Interviewer: The target is ClpS, the ATP-dependent Clp protease adapter protein, and the binder is a 93-residue minibinder.

Target sequence: MGLMNSATLPRADEDVDTRRAPETPWQTVVWNDPVNLMSYVTHVFRTYFGFSAQRAESLMLAVHHEGHAVVAEGAREQMELHVHAMHDYGLSATVRKAPE

Starting design: MDELERKARRVAEALGFSEEDQEEYVSYVRKYREHGPLSDEALLRRAIIVFLQRKATSNVGEDNIEAAERIFNSPEFQEELDELKKELDEFLQ

Predicted structure:
């Protein structure tokens, strides 16, 4: 059973609860930063995005262990605003098009 | 002599940092420079934020995440951060 049969698994971006319209799938990605404290990253995620403590910690751990985390998805202009906000907080972030 | 490091020291002096704090601030500027293509202004701004977060939590154990978050959520931390950012903006104009 190869990946070519994944057409029967329509797990599109529609299952991602991101607060943004699914037809414009851009992402804000936060990257690992060896200088910022993990507690500070968690604080930013809670304060700016309003995530629960558990969600913010989970995303911070993904940044630390996996090198990055997707923290938002939606219209490109909104994702760019998020990147600017992350830079203002001192975090490393970029906008990318969601993988197809 | 590195122009960016010279500027970082002048920033730290203008902000009134002790010599020890100046060395620490410059070290963060150097670390950010090594990690990616940021403008000199962006490096200086990021280093201020890291400096304050570490200074404010210097007496908090690394495993005490909750205590560190309490500090970062405090109005005192945010006010001090805003003041340092404002002073840096004034220096850079």
């Amino acid at each position: 059973m190869g990946l070519m049969n994944s057409a029967t698994l329509p797990r599109a971006d529609e299952d991602v609860d991101t607060r943004r319209a699914p037809e414009t799938p851009w992402q804000t990605v936060v990257w690992n930063d060896p200088v910022n404290l993990m507690s500070y990253v968690t604080h930013v995620f809670r304060t700016y995005f309003g995530f629960s403590a558990q969600r913010a910690e989970s995303l911070m751990l993904a940044v630390h262990h996996e090198g990055h985390a997707v923290v938002a998805e939606g219209a490109r202009e909104q994702m760019e605003l998020h990147v600017h906000a992350m830079h203002d907080y001192g975090l490393s972030a970029t906008v990318r098009k969601a993988p197809e | 002599m590195d122009e960016l490091e010279r500027k970082a020291r002048r920033v730290a002096e203008a902000l009134g940092f002790s010599e020890e704090d100046q060395e620490e601030y410059v070290s963060y500027v150097r670390k950010y420079r090594e990690h990616g293509p940021l403008s000199d202004e962006a490096l200086l701004r990021r280093a201020i934020i890291v400096f304050l977060q570490r200074k404010a939590t210097s007496n908090v154990g690394e495993d005490n995440i909750e205590a560190a978050e309490r500090i970062f959520n405090s109005p005192e931390f945010q006010e001090e951060l805003d003041e340092l950012k404002k002073e840096l903006d004034e220096f850079l104009q």

How does the design sit?

Designer: Binder helices 2 and 3 surround the target loop bearing Val35, with binder Gln53 hydrogen bonding to target Asn36 and the Leu37 backbone. Helix 4 lies along the target helix carrying Ser39, Tyr40 and His43, while binder Arg46 reaches target Gly90 to Ser92. All structures and outcomes here are computed, with predicted complexes judged at their interface, and none is measured.

Interviewer: What happens when the binder takes Phe72Glu and Asn73Trp?

Designer: That candidate comes out far behind in the prediction. Phe72 rests against target Ser39, Tyr40 and His43, and Asn73 hydrogen bonds to His43. After the mutations, no reliable placement emerges. Putting a charge where a ring packs may be costly, but the bulky tryptophan could also contribute.

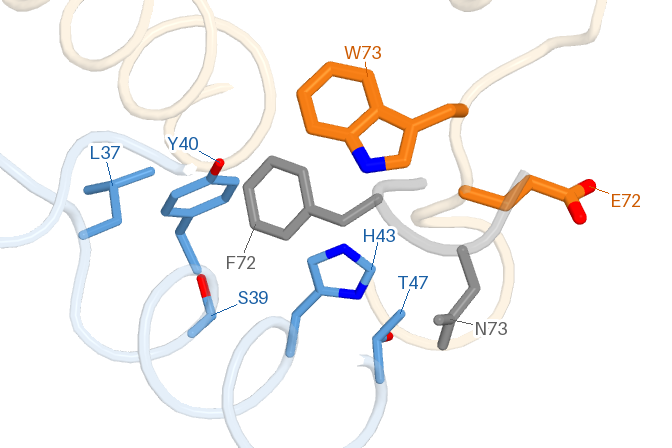
Phe72Glu and Asn73Trp overlaid on the earlier pose near target Ser39, Tyr40 and His43, with old side chains gray, new ones orange and target residues blue. In every panel, a dashed line is a polar contact in that particular model; a bond that most other predictions lack is treated as absent in the text.

Interviewer: And Val50Phe with Glu69Gln?

Designer: The pair is predicted to be very harmful. Phe50 extends valine's contact with target Val35 to Asn36 and Gly90, but binder Gln53 loses its hydrogen bond to Asn36, perhaps through crowding. Gln69 only grazes the target, giving up glutamate's packing on Thr42 and salt bridge to target Arg46.

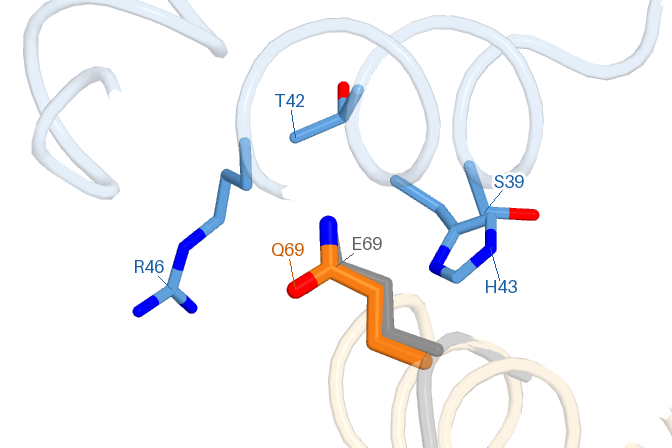
Glu69Gln beside target Ser39, Thr42, His43 and Arg46.

Interviewer: What about Tyr32Asn and Ile65Tyr?

Designer: They come out ahead in the prediction, and this candidate becomes the current lead. Where isoleucine touches only target Ser39, Tyr65 also covers Met38, Thr42 and Met60. Asn32 keeps contact with target Val35 but drops tyrosine's hydrogen bonds to Asp33 and Asn36. Binder Tyr28 leaves Val35, and Glu69 trades its salt bridge for a hydrogen bond to target His43. The broader ring at 65 may outweigh the losses, though neither mutation is isolated.

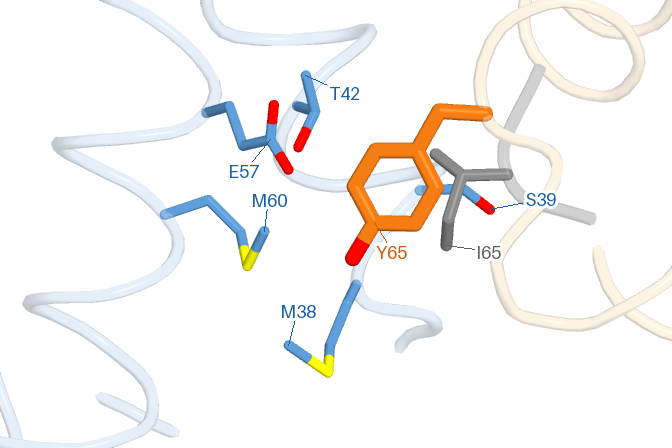
Ile65Tyr among target Met38, Ser39, Thr42, Glu57 and Met60.

Interviewer: How do Gln53Lys and Phe72His fare on that lead?

Designer: They are computed to be strongly unfavorable, leaving no dependable pose. Lysine cannot accept a hydrogen bond as glutamine can beside target Asn36 and Leu37, and histidine offers target Tyr40 a smaller, more polar ring. Either could be responsible.

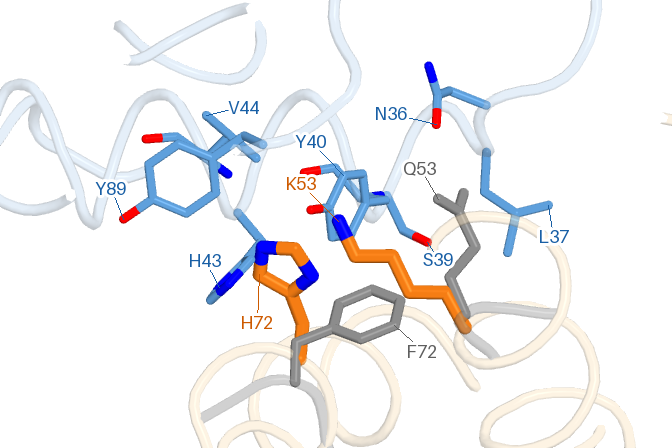
Gln53Lys and Phe72His overlaid on the earlier pose near target Asn36, Leu37, Tyr40 and His43.

Interviewer: What do Val50Asn and Ala68Gln do?

Designer: They are predicted to be helpful, and both carry forward into the current lead. Asn50 still packs against target Val35 and adds a hydrogen bond to Asn36. Alanine hardly reaches target Ser39, whereas Gln68 packs against it and forms a hydrogen bond. Both amides find polar partners, which plausibly explains the gain. Binder Tyr28 returns to Val35 and Glu69 has its salt bridge in this lead, although Tyr65 slips off target Met38 and Thr42.

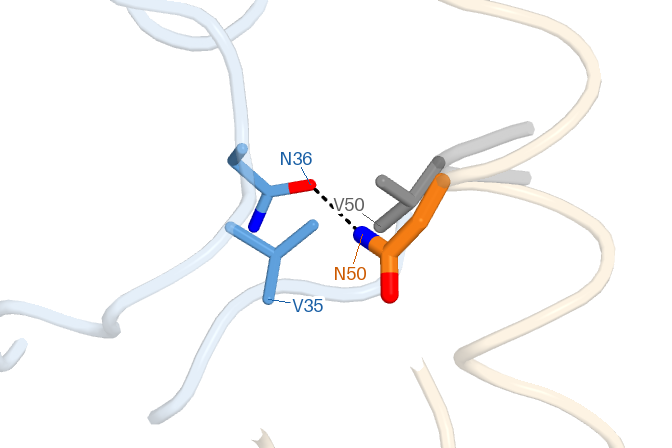
Val50Asn beside target Val35 and Asn36.

Interviewer: Suppose the binder gets Gly36Gln and Glu69Leu.

Designer: The prediction comes out level, so the lead stays. Gln36 hydrogen bonds to target Ser92, where glycine has no lasting contact. Leu69 gives up the salt bridge to target Arg46 but keeps packing on Ser39 and Thr42 and adds His43. Gains and losses may cancel.

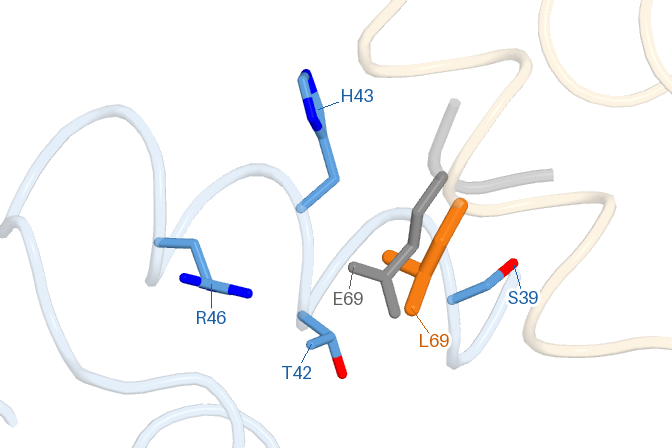
Glu69Leu beside target Ser39, Thr42, His43 and Arg46.

Interviewer: And Gly36Gln with the binder's Arg46Lys?

Designer: That is predicted to be harmless, with no gain. Arginine hydrogen bonds to target Ser92 and the backbone of Gly90 and Leu91. Lysine keeps Gly90 and forms a salt bridge with target Asp33, while Gln36 takes over Ser92, possibly compensating.

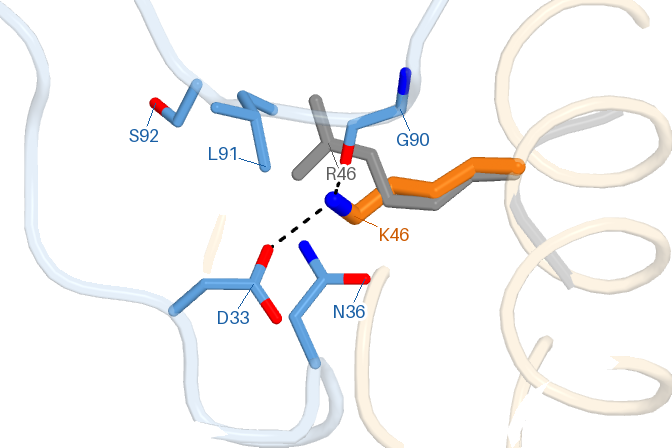
Binder Arg46Lys among target Asp33, Asn36, Gly90, Leu91 and Ser92.

Interviewer: How about Gln53His and Asn73Leu?

Designer: This candidate falls far behind in the prediction, with no trustworthy placement. Histidine's rigid ring may not reproduce glutamine's bonds to target Asn36 and Leu37, and leucine's side chain cannot hydrogen bond to target His43.

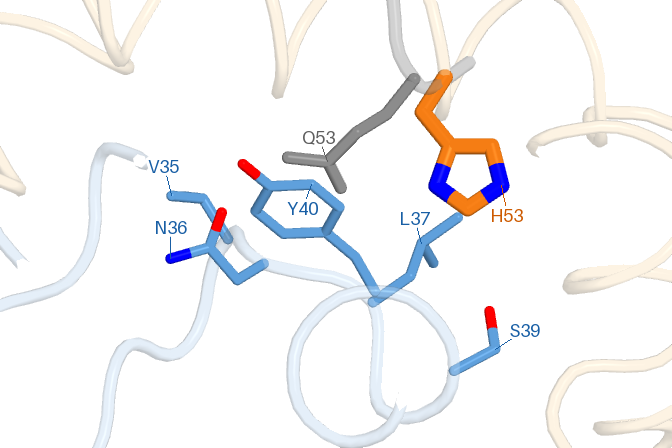
Gln53His overlaid on the earlier pose near target Asn36, Leu37 and Tyr40.

Interviewer: What if Glu69Leu comes with Lys31Gln?

Designer: The effect is computed to be neutral. Gln31 leans on target Val35 as lysine does. Leu69 again exchanges the salt bridge for packing on target His43, and binder Tyr65 picks up target Thr42 and Met60. Packing seems able to stand in for charge here.

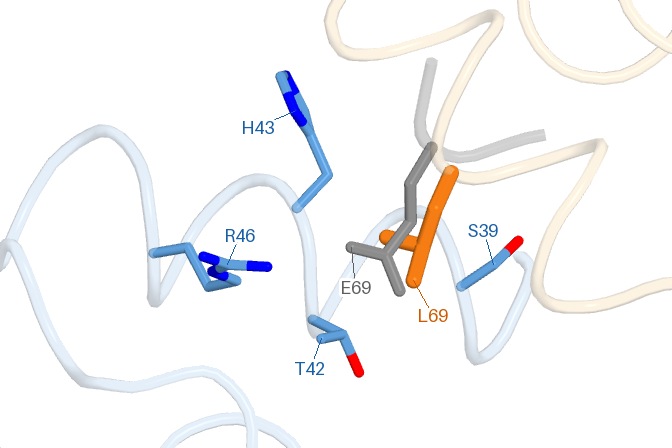
Glu69Leu near target Ser39, Thr42, His43 and Arg46.

Interviewer: And Lys31Gln with Glu79Arg?

Designer: They make no real difference in the prediction. Contact between position 31 and target Val35 persists, so it apparently needs no charge. Neither residue at 79 holds on to the target.

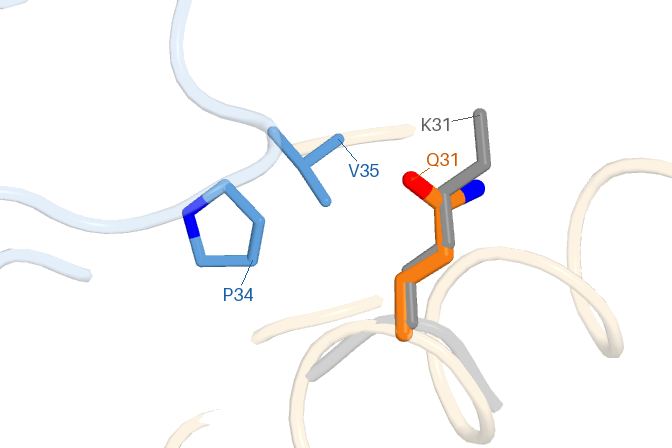
Lys31Gln beside target Pro34 and Val35.

Interviewer: What comes of Glu69Leu plus Arg70Glu?

Designer: The candidate draws level with the current lead in the prediction. Leu69 packs along target Ser39, Thr42 and His43 without the salt bridge, and binder Tyr65 hydrogen bonds to Thr42. Position 70 makes no consistent target contact with either charge.

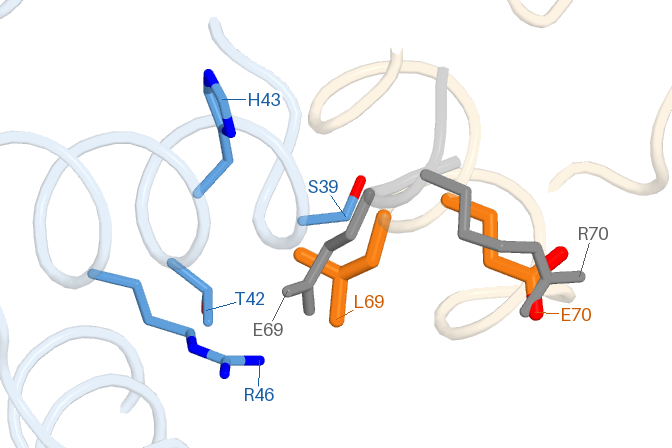
Glu69Leu and Arg70Glu with target Ser39, Thr42, His43 and Arg46.

Interviewer: What about Gly36Gln and Glu80Phe?

Designer: They are predicted to be harmless but no help. Position 80 engages the target neither before nor after. Gln36 again hydrogen bonds to target Ser92, so an added bond need not improve a design.

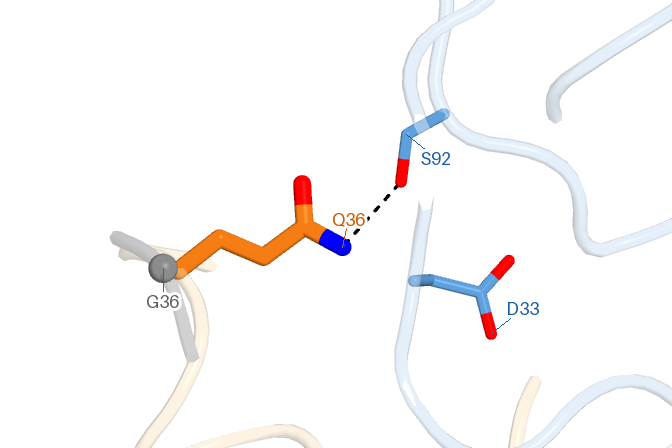
Gly36Gln near target Asp33 and Ser92.

Interviewer: How do Lys31Arg and Phe77Trp compare?

Designer: They come out about even with the lead in the prediction. Arg31 keeps target Val35 and adds a hydrogen bond to the Pro34 backbone. Trp77 rests on target Tyr40 just as phenylalanine does, suggesting either ring serves.

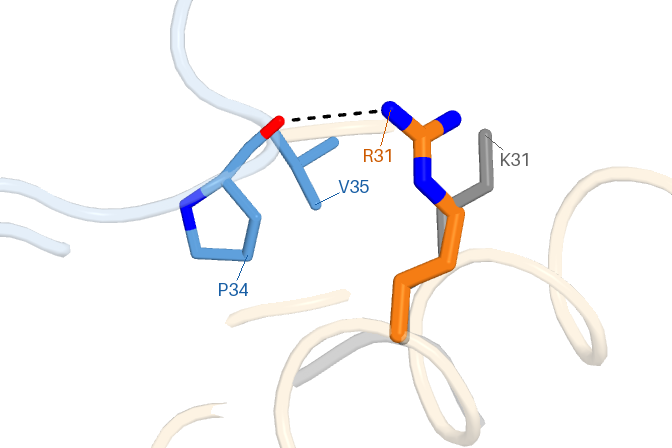
Lys31Arg beside target Pro34 and Val35.

Interviewer: And Arg6Lys with Asn73Ala?

Designer: That pair is computed to be neutral. Position 6 has no sustained target contact either way. Ala73 loses asparagine's hydrogen bond to target His43, but the backbone of binder Phe72 supplies one, so the asparagine looks dispensable.

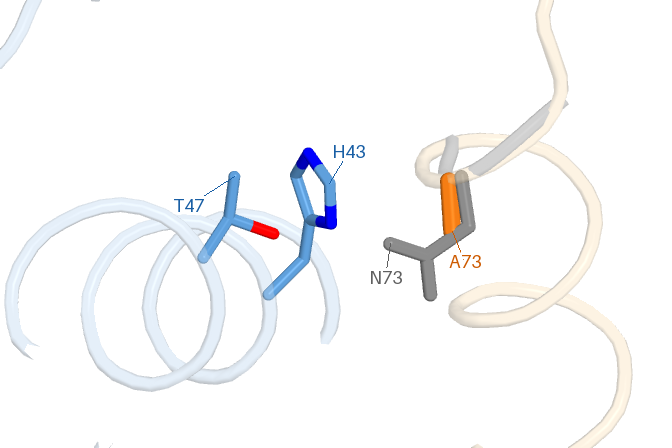
Asn73Ala near target His43 and Thr47.

Interviewer: What happens with Glu69Arg and Phe77Glu?

Designer: They are predicted to be severely harmful, and the binder finds no convincing pose. Arg69 would put a positive charge where glutamate pairs with target Arg46, while Glu77 removes the ring against target Tyr40. Repulsion, lost packing or both may be at work.

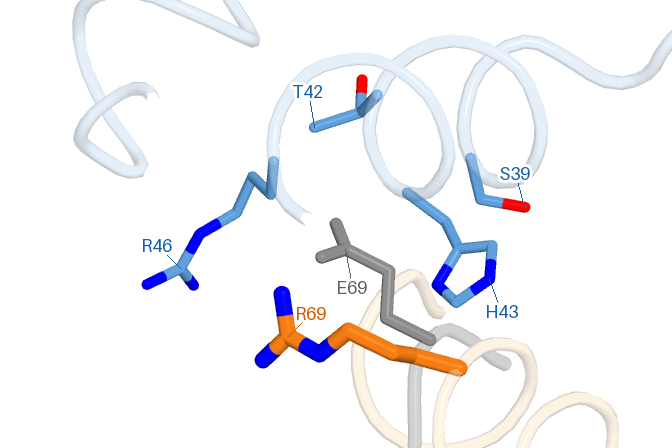
Glu69Arg overlaid on the earlier pose near target Ser39, Thr42, His43 and Arg46.

Interviewer: How about Arg54Gln and Asp82Glu?

Designer: The prediction is essentially unchanged. Arg54 hydrogen bonds to the target's Val35 backbone and packs on Leu37, while glutamine merely brushes them. Position 82 has no stable contact in either form. The contacts don't explain why the loss costs so little.

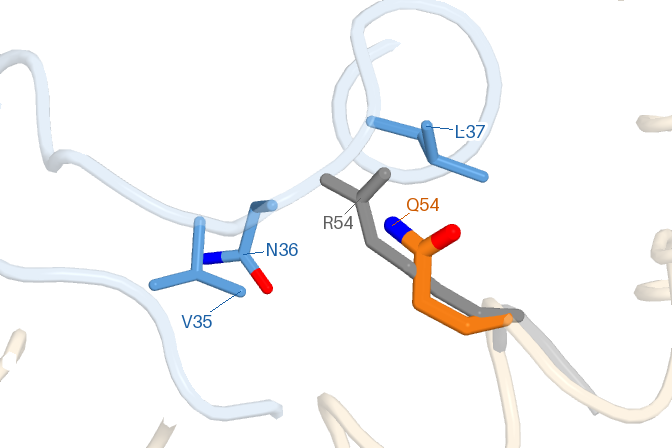
Arg54Gln beside target Val35, Asn36 and Leu37.

Interviewer: And Tyr28Leu with Tyr65Phe?

Designer: Together they are predicted to be harmless, without improving the lead. Leu28 largely gives up tyrosine's contact with target Val35. Phe65 keeps target Ser39 and adds Met38, suggesting that the hydroxyl at 65 is optional.

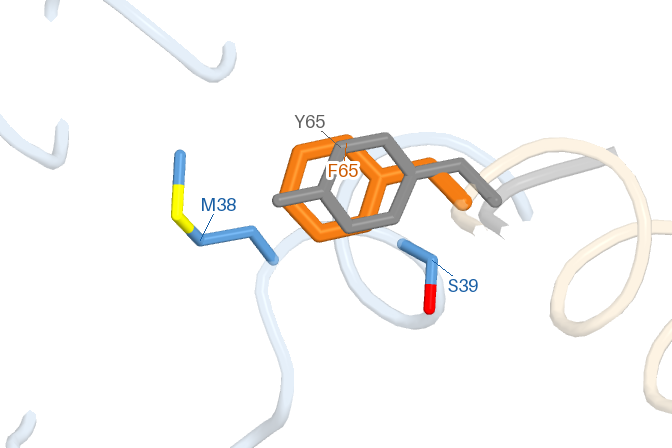
Tyr65Phe beside target Met38 and Ser39.

Interviewer: What do Ile49Val and Gln53Glu do?

Designer: They are computed to be highly unfavorable. The shorter Val49 loses isoleucine's packing on target Tyr40 and Tyr89. Glu53 touches target Leu37 but loses glutamine's hydrogen bonds, perhaps because a carboxylate cannot donate one. The binder shifts, and its Arg46 lets go of the target's Gly90 and Leu91 backbone.

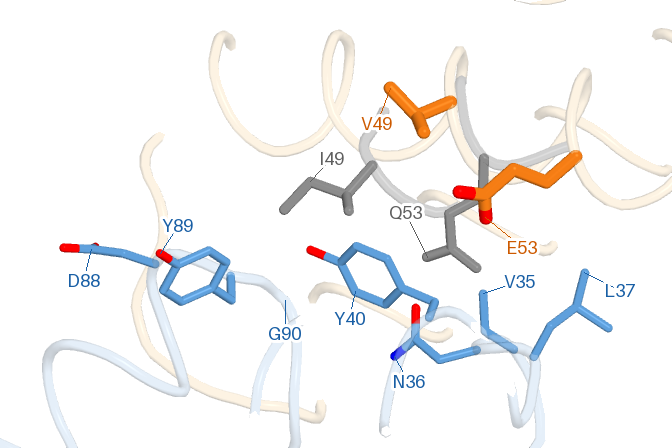
Gln53Glu and Ile49Val near target Asn36, Leu37, Tyr40 and Tyr89.

Interviewer: And Lys31Phe with Gln53Tyr?

Designer: That candidate comes out well behind in the prediction, a large drop with no credible placement. Tyrosine may be too bulky for glutamine's spot among target Asn36, Leu37 and Tyr40. Position 31, against target Val35, tolerates glutamine and arginine, so suspicion falls on 53, though Phe31 is not cleared.

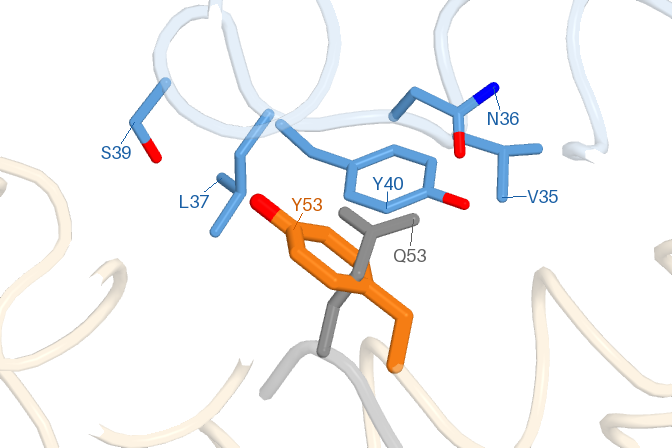
Gln53Tyr overlaid on the earlier pose near target Asn36, Leu37 and Tyr40.

Interviewer: Which design is best overall?

Designer: The one carrying Tyr32Asn, Val50Asn, Ile65Tyr and Ala68Gln. It comes out far ahead of the start in the prediction, with a confidently modelled interface.

Final design: MDELERKARRVAEALGFSEEDQEEYVSYVRKNREHGPLSDEALLRRAIINFLQRKATSNVGEDNYEAQERIFNSPEFQEELDELKKELDEFLQ

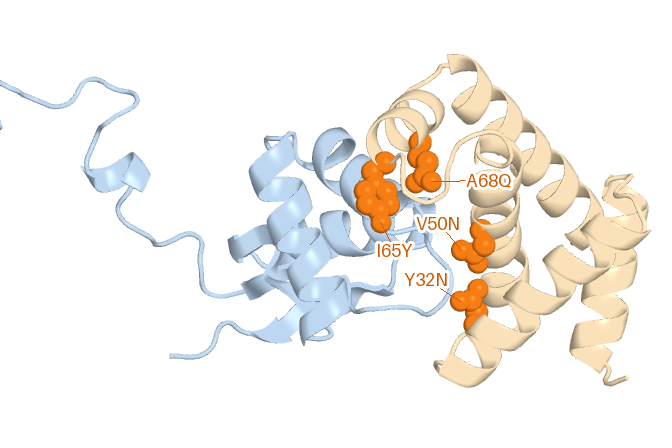
The final complex, with the target pale blue, the binder pale orange and side chains differing from the start as orange spheres.

Interviewer: What does this target want from a binder?

Designer: The predictions favor amides at binder positions 50 and 53 for target Asn36 and the Leu37 backbone, and at 68 for target Ser39. Around target Tyr40 they favor hydrophobic packing from Ile49, Phe72 and an aromatic ring at 77, with another ring at 65 over target Ser39. Binder position 46 suits a long, positive side chain near target Gly90, and 69 takes glutamate or leucine. Positions 28, 31, 54 and 73 allow some latitude.

Because the mutations come in pairs, individual credit and blame remain inferences. Still, the predictions argue against bulk at 50, a positive charge facing target Arg46, shortening Ile49, and polar replacements for the rings at 72 and 77. Above all, they favor keeping Gln53, since every candidate that replaces it falls far behind.